The target is a Roadblock/LAMTOR2 domain-containing protein.

Target sequence: MREQMLKSILSDLNGASADIEASAIISADGLTMAALLPQEVDEDRVGAMAAAMLSLGERTARELARGGLEQVMVKGEHGYILMSHASPDAVLTVIARREAKLGLIFLDAKRAARSIAEIL

Starting binder sequence: SEDKKEVLEKIKEIIELARQILNDPILQKILSPQELINLAVLVAVFLFLDLIEAYPGLSEKEREELRQEFRRQAREAIKEFREEMRRKQ

Here is the predicted structure of the unmutated complex.
């Protein structure tokens, strides 16, 4: 039941932008709660990697006096992976193509994060 | 199947390694509880995927069942760790 509601939020997010290729909702502990990812991509591995990056990002931001972490962005040759907390206990990961207009992606991700937080 | 039974035994070994990471006193001094959980889960998840790939004869149904059992044991280990941390306060 909750997983289906989370998948619906991801489906709406992915449908809102042609630039969003995949997304996932992960517990802060790195265990995947819901995912819309390509079949060849292991959702548990994505979850573990995303949570670890956010945790390290939080420490980095604090130690370098940048304050509380807002997001981690991985920019690769073929696009972006955007990671942020939807709630203290949940992580939203969005995979976007390189030509994505990041401002619009952030707006859509923020809307999805609010919906995620209301369910959890 | 016999492969599924063997993998279940190896899942227990992977989760025990995760517990060893979580309870390592040196790592607990260096990392926050959340950072330590994320490290342990990262190691466990990568080992689990390697394990599943080592058994190509598993059916897709068996793979999903094993994945769900792995997740259940990982959640249990994390819960135990958090209870232990709470008692140490």
């Amino acid at each position: 039941m909750r997983e289906q509601m989370l998948k619906s939020i991801l489906s709406d997010l992915n449908g809102a932008s042609a630039d969003i290729e995949a997304s996932a909702i992960i517990s802060a502990d790195g265990l995947t709660m819901a995912a819309l990812l390509p079949q060849e991509v292991d959702e548990d591995r994505v979850g573990a990697m995303a949570a670890a990056m956010l945790s390290l990002g939080e420490r980095t931001a604090r130690e370098l006096a940048r304050g509380g972490l807002e997001q981690v962005m991985v920019k690769g040759e073929h696009g972006y992976i955007l990671m942020s907390h939807a709630s203290p206990d949940a992580v939203l990961t969005v995979i976007a193509r390189r030509e994505a207009k990041l401002g619009l992606i952030f707006l859509d991700a923020k809307r999805a994060a609010r919906s995620i937080a209301e369910i959890l | 199947s016999e492969d599924k039974k063997e993998v279940l035994e190896k899942i227990k070994e992977i989760i025990e390694l995760a517990r060893q990471i979580l309870n390592d006193p040196i790592l607990q001094k260096i990392l926050s509880p959340q950072e330590l959980i994320n490290l342990a889960v990262l190691v466990a998840v990568f080992l689990f995927l390697d394990l599943i790939e080592a058994y190509p004869g598993l059916s897709e149904k068996e793979r999903e069942e094993l994945r769900q059992e792995f997740r259940r044991q990982a959640r249990e280990a994390i819960k135990e760790f958090r209870e232990e941390m709470r008692r140490k306060q």

All structures and changes in binding described here are computed predictions, not measurements.

## Design 1: I37M

Q: Ile37, on the binder's third helix, rests against the target's loop residue Asp29. What happens with I37M?

A: The design is a much poorer predicted binder, so the starting sequence remains the parent. No reliable bound arrangement emerges. Isoleucine's compact, branched shape may suit this loop better than a flexible methionine.

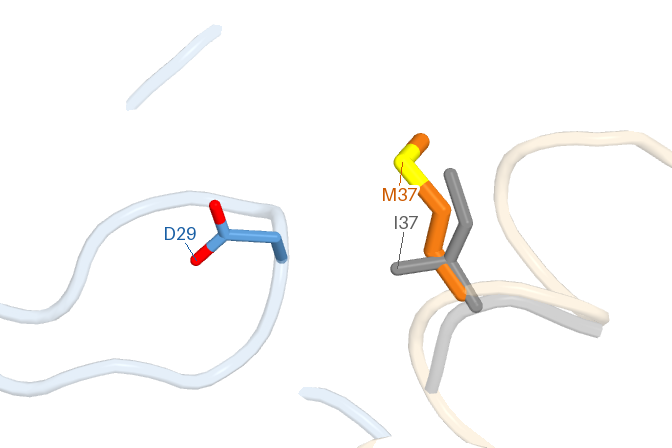
I37M beside target Asp29, with the old side chain gray, the new one orange and target residues blue. In every panel, a dashed line is a polar contact in that particular model; only those that persist from model to model count as bonds in the text.

## Design 2: Q20K, I30L, R71F

Q: In the binder, Gln20 (first helix) has no lasting target contact, Ile30 (second helix) makes a backbone hydrogen bond to target Arg59, and Arg71 (fourth helix) forms salt bridges with target Glu43 and Asp44. How do Q20K, I30L and R71F fare together?

A: They give a better predicted binder, which becomes the parent. Lys20 stays off the interface, and Leu30 keeps the backbone bond. Phe71 lies against target Leu31 and Asp44, while binder Arg67 switches a salt bridge from target Asp42 to Glu43. Covering the nonpolar Leu31 with a ring may help, although binder Ala74 loses touch with it and no mutation is tested alone.

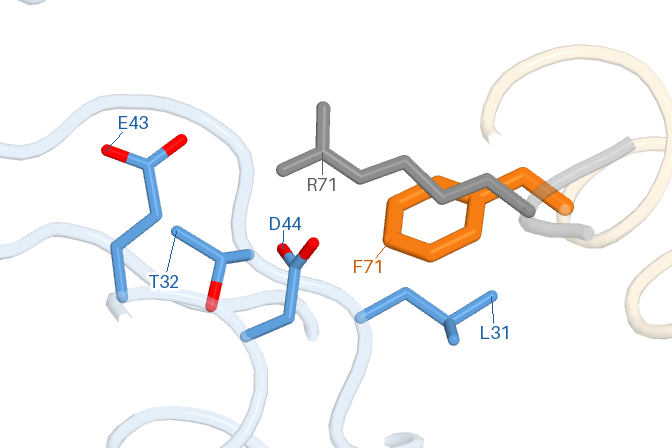
R71F with target Leu31, Thr32, Glu43 and Asp44.

## Design 3: L31A

Q: The binder's own Leu31, in a loop, only grazes target Arg59. What does L31A do?

A: It makes a poorer predicted binder and is dropped. Ala31 still grazes Arg59. Elsewhere, binder Arg67 stops packing against target Asp44, while binder Asn38 and Arg75 gain packing with target Ser55 and Leu31, respectively. These mixed shifts do not clearly explain the result.

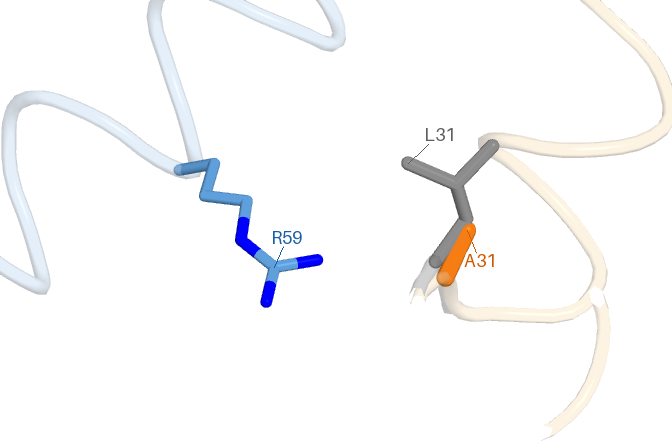
Binder mutation L31A near target Arg59.

## Design 4: I78L

Q: Ile78, on the binder's fourth helix, leans on target Asp29. Does the isomer swap I78L matter?

A: The result is a poorer predicted binder, and the parent stands. Leu78 still meets Asp29, but binder Arg67 loses its packing against target Asp44. The different branching may alter how this helix sits.

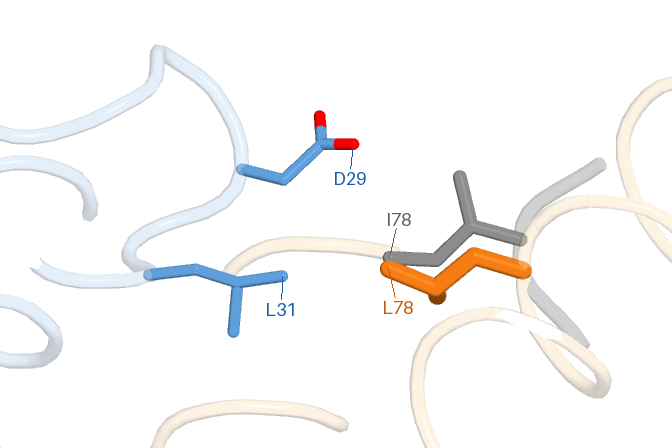
I78L with target Asp29 and Leu31.

## Design 5: V41N

Q: Val41, on the binder's third helix, sits against target Gly30. What follows from V41N?

A: A much poorer predicted binder follows, so valine stays. The complex cannot be modelled with confidence. Glycine lets a neighbor approach closely, and a polar amide there probably gives up water without finding good hydrogen bonds.

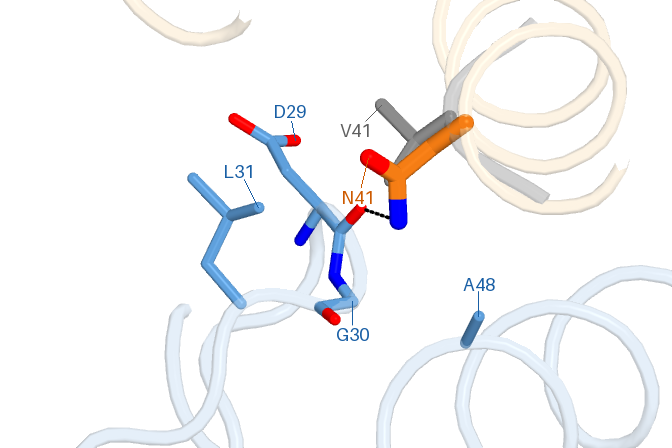
V41N among target Asp29, Gly30, Leu31 and Ala48.

## Design 6: F46R

Q: Further along that helix, binder Phe46 covers target Arg45 and Met49. How does F46R compare?

A: It is a much poorer predicted binder and is not kept. The packing disappears, and the new arginine puts a positive charge near target Arg45. Lost nonpolar contact and repulsion probably both contribute.

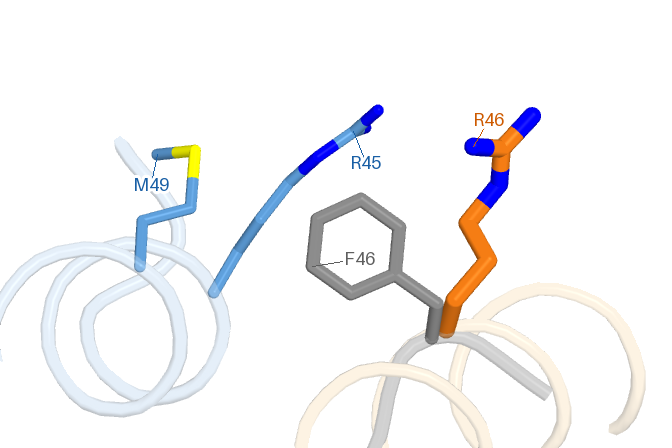
F46R with target Arg45 and Met49.

## Design 7: L49V

Q: Leu49, on the binder's third helix, touches target Asp42 and Arg45. What comes of shortening it with L49V?

A: This is a much better predicted binder and the new parent. Val49 keeps the same partners, and neighboring binder Asp50 gains a salt bridge with target Arg45. The smaller side chain plausibly leaves room for those charges to pair.

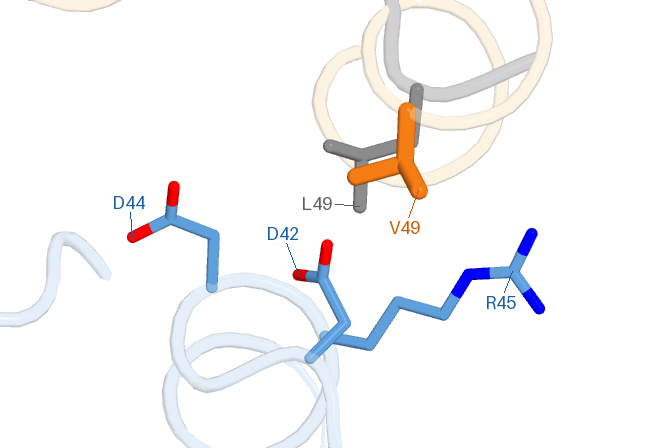
L49V with target Asp42, Asp44 and Arg45.

## Design 8: V45R, I78R, R82N

Q: Binder Val45, on the third helix, nestles against target Asp44 and Ala48. On the fourth, Ile78 touches target Asp29 and Arg82 forms a salt bridge with it. What do V45R, I78R and R82N do?

A: They yield a much poorer predicted binder, and none is retained. No dependable placement on the target is found. Despite the nearby acids, arginine may be too bulky for these sites, and asparagine cannot form a salt bridge. The individual effects cannot be separated.

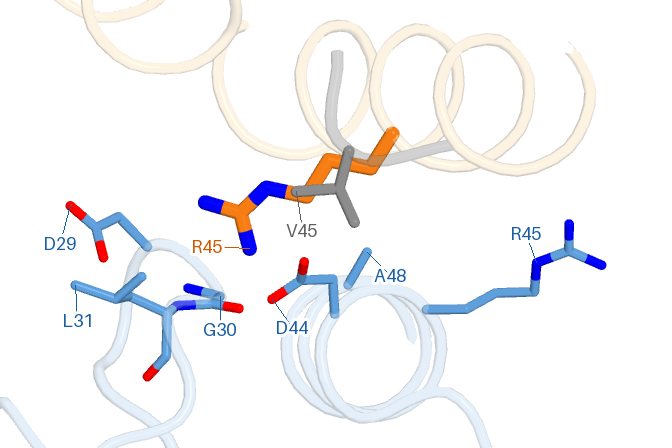
Binder mutation V45R with target Leu31, Asp44, Arg45 and Ala48.

## Design 9: N38Q, F46L, D50E

Q: On the binder's third helix, Asn38 hydrogen-bonds to target Ser55 and the backbone of Ala28 and Asp29, while touching Ala51 and Ala52. Binder Phe46 covers target Arg45 and Met49, and binder Asp50 pairs with that arginine. How do N38Q, F46L and D50E fare?

A: The combination is a much poorer predicted binder, leaving the parent unchanged. Gln38 keeps only the bond to Ala28, and Leu46 loses Met49. Glu50 preserves the salt bridge, and binder Val41 gains contact with target Leu31. A longer amide and a smaller nonpolar group may both spoil the fit.

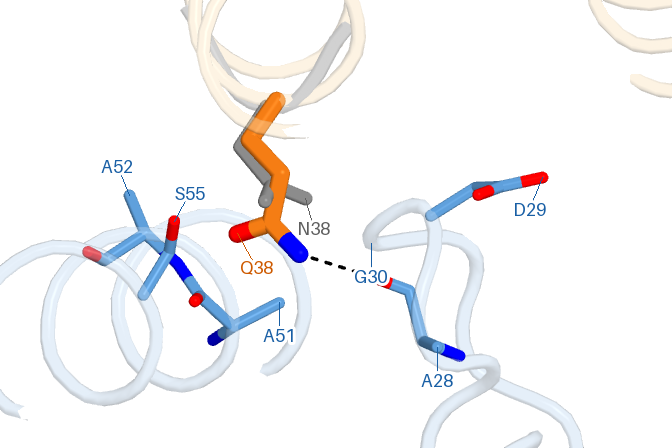
N38Q with target Ala28, Asp29, Ala51, Ala52 and Ser55.

## Design 10: I37M, E53D, R67K

Q: On the binder's third helix, Ile37 meets target Asp29 and Glu53 brushes target Arg45. Arg67, on the fourth, pairs with target Glu43 and Asp44 and lies against the latter. What about I37M, E53D and R67K?

A: Together they make a much poorer predicted binder and are discarded. Met37 does contact Asp29 here, Asp53 has no stable partner, and Lys67 keeps the salt bridges without the packing. I37M is a plausible contributor, given its effect alone in design 1.

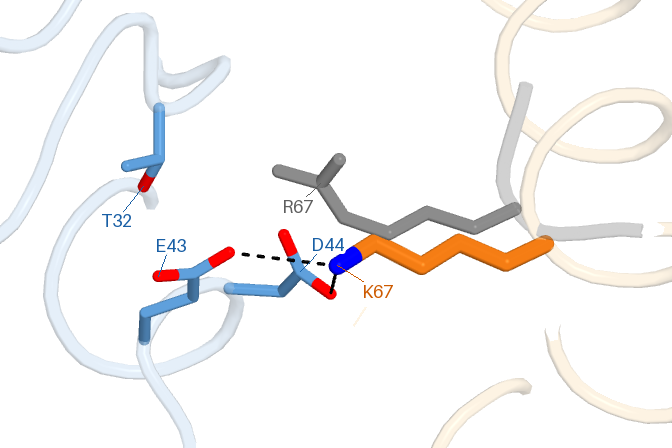
R67K with target Thr32, Glu43 and Asp44.

## Design 11: L30A, I37A, L42F

Q: Binder Leu30 makes a backbone hydrogen bond to target Arg59. On the binder's third helix, Ile37 meets target Asp29, and Leu42 sits against target Ala48 and Met49. What results from L30A, I37A and L42F?

A: The design is a much poorer predicted binder, so the parent remains. The new alanines hardly reach their partners, Phe42 keeps leucine's contacts, and binder Asn38 loses target Ala52. The trimmed side chains may loosen the interface, or the larger ring may push it apart.

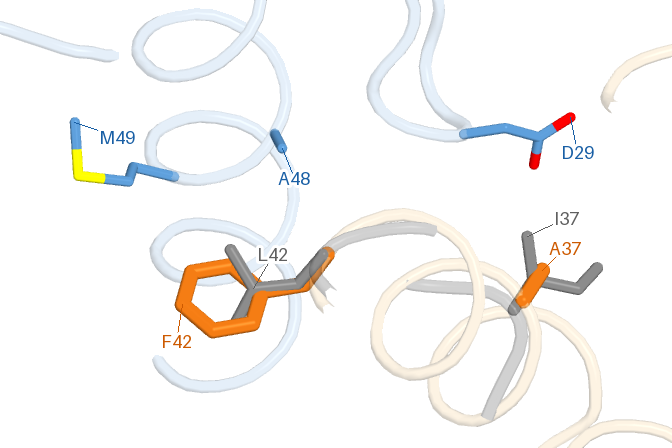
L42F and I37A with target Asp29, Ala48 and Met49.

## Design 12: I37H

Q: Binder Ile37 still rests against target Asp29. What does I37H, which introduces a polar ring, do?

A: It produces a much poorer predicted binder, and isoleucine stays. No trustworthy bound structure results. Histidine could in principle hydrogen-bond to aspartate, but the methionine, alanine and histidine designs all fit a preference for isoleucine's size and shape.

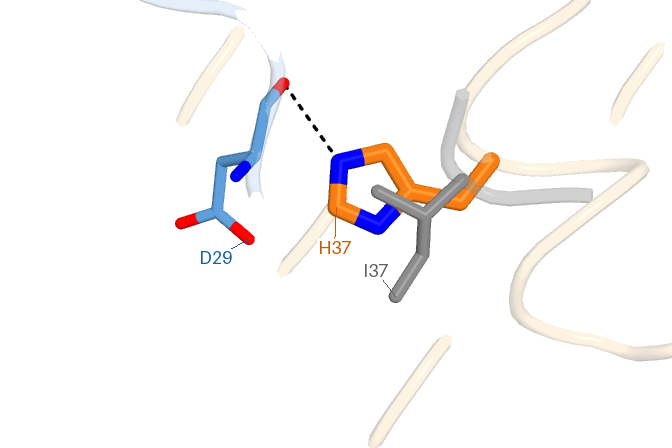
I37H beside target Asp29.

## Design 13: Q34R, E53K, R82K

Q: Gln34, early in the binder's third helix, hydrogen-bonds to target Asp29 and the backbone of Ala28. Binder Glu53 brushes target Arg45, and binder Arg82 pairs with target Asp29. How do Q34R, E53K and R82K compare with the parent?

A: They form a better predicted binder, and all are carried forward. Arg34 trades the hydrogen bonds for packing against Ala28, Lys82 keeps the salt bridge, and Lys53 sits near the similarly charged Arg45. These contacts do not explain the gain, and no single mutation can be credited.

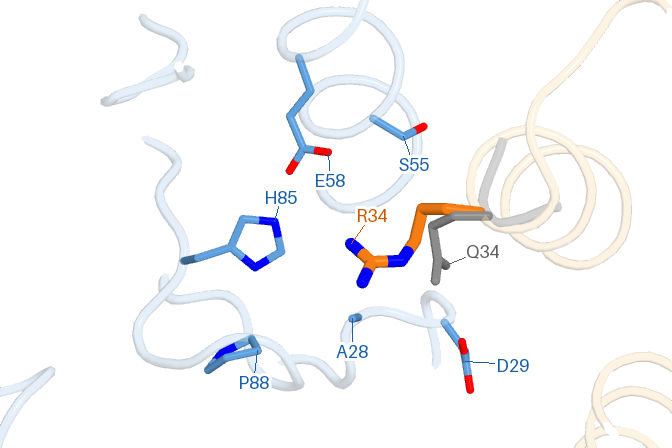
Q34R with target Ala28, Asp29, Ser55 and Glu58.

## Design 14: V49Q

Q: Binder Val49 touches target Asp42 and Arg45. What happens with V49Q?

A: A poorer predicted binder results, so valine is retained. Gln49 keeps those partners, and binder Val45 even gains contact with target Arg45. The contacts give no clear cause, but the leucine and glutamine results suggest that a shorter side chain fits better.

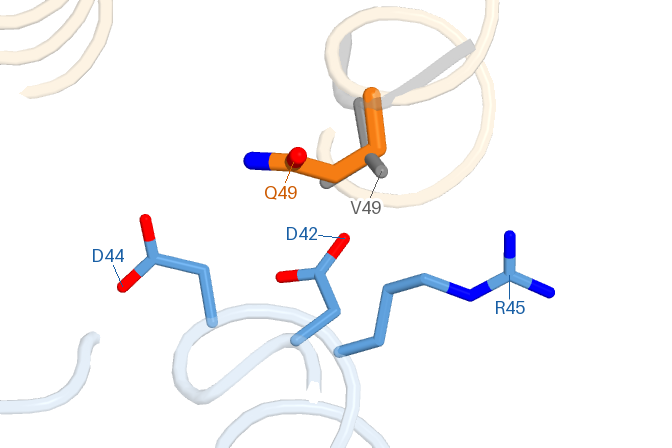
V49Q with target Asp42, Asp44 and Arg45.

## Design 15: S32T, F46T, K82L

Q: In the binder, loop residue Ser32 skims target Arg59, Phe46 covers target Arg45 and Met49, and Lys82 pairs with target Asp29. What is the effect of S32T, F46T and K82L?

A: This is a much poorer predicted binder and is set aside. Thr32 still skims Arg59, but Thr46 loses Met49 and scarcely reaches Arg45, and Leu82 has no lasting contact. Losing the ring, the salt bridge or both probably accounts for the decline.

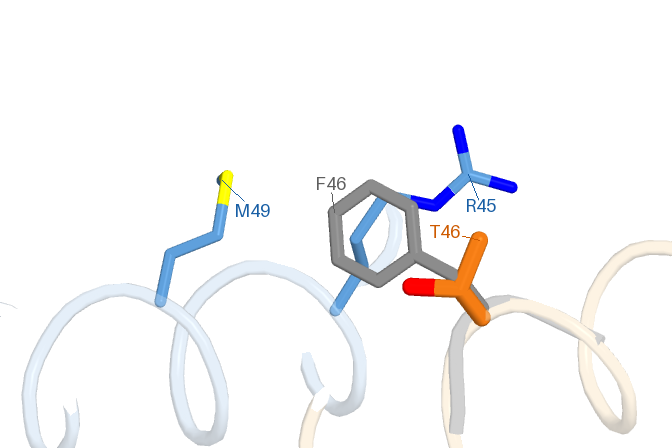
F46T with target Arg45 and Met49.

## Design 16: R34V

Q: Binder Arg34 lies against target Ala28. How does R34V fare?

A: It gives a poorer predicted binder, and arginine stays. Val34 loses Ala28 and makes only glancing contact with target Ser55. Valine is probably too short to reach the loop that glutamine and arginine both touch.

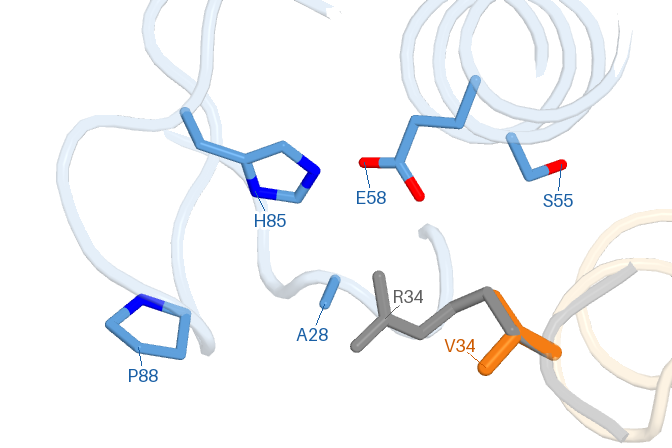
R34V with target Ala28, Ser55 and Glu58.

## What the predictions favor

The best overall is design 13, a much better predicted binder than the start. It carries Q20K, I30L, Q34R, L49V, E53K, R71F and R82K.

Final binder sequence: SEDKKEVLEKIKEIIELARKILNDPILQKLLSPRELINLAVLVAVFLFVDLIKAYPGLSEKEREELRQEFFRQAREAIKEFKEEMRRKQ

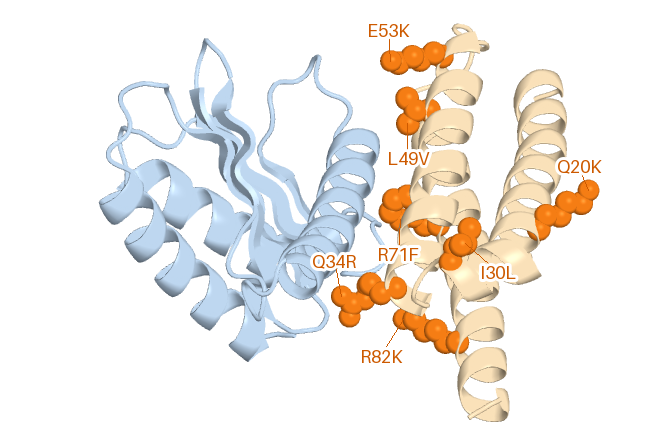
The final complex, with the target pale blue, the binder pale orange and side chains that differ from the start as orange spheres.

The binder's third helix carries the core of the modelled interface. Against the target's Ala28 to Gly30 loop, the predictions favor a long side chain at binder position 34, branched nonpolar Ile37 and Val41, and the short, hydrogen-bonding amide of Asn38. Binder Leu42, Val45 and aromatic Phe46 cover the target helix from Asp44 to Met49. Compact Val49 is the binder's clearest single gain, with neighboring Asp50 pairing with target Arg45.

On the binder's fourth helix, the favored arrangement has Arg67 facing target Glu43 and Asp44, Phe71 over target Leu31, and Ile78 plus a positive residue at 82 beside target Asp29.

The predictions argue against polar replacements at binder positions 37, 41 and 46, longer side chains at 49, and trimming binder Leu31 or Arg34. Even conservative swaps such as I37M and I78L weaken predicted binding, so shape deserves as much attention as chemical class.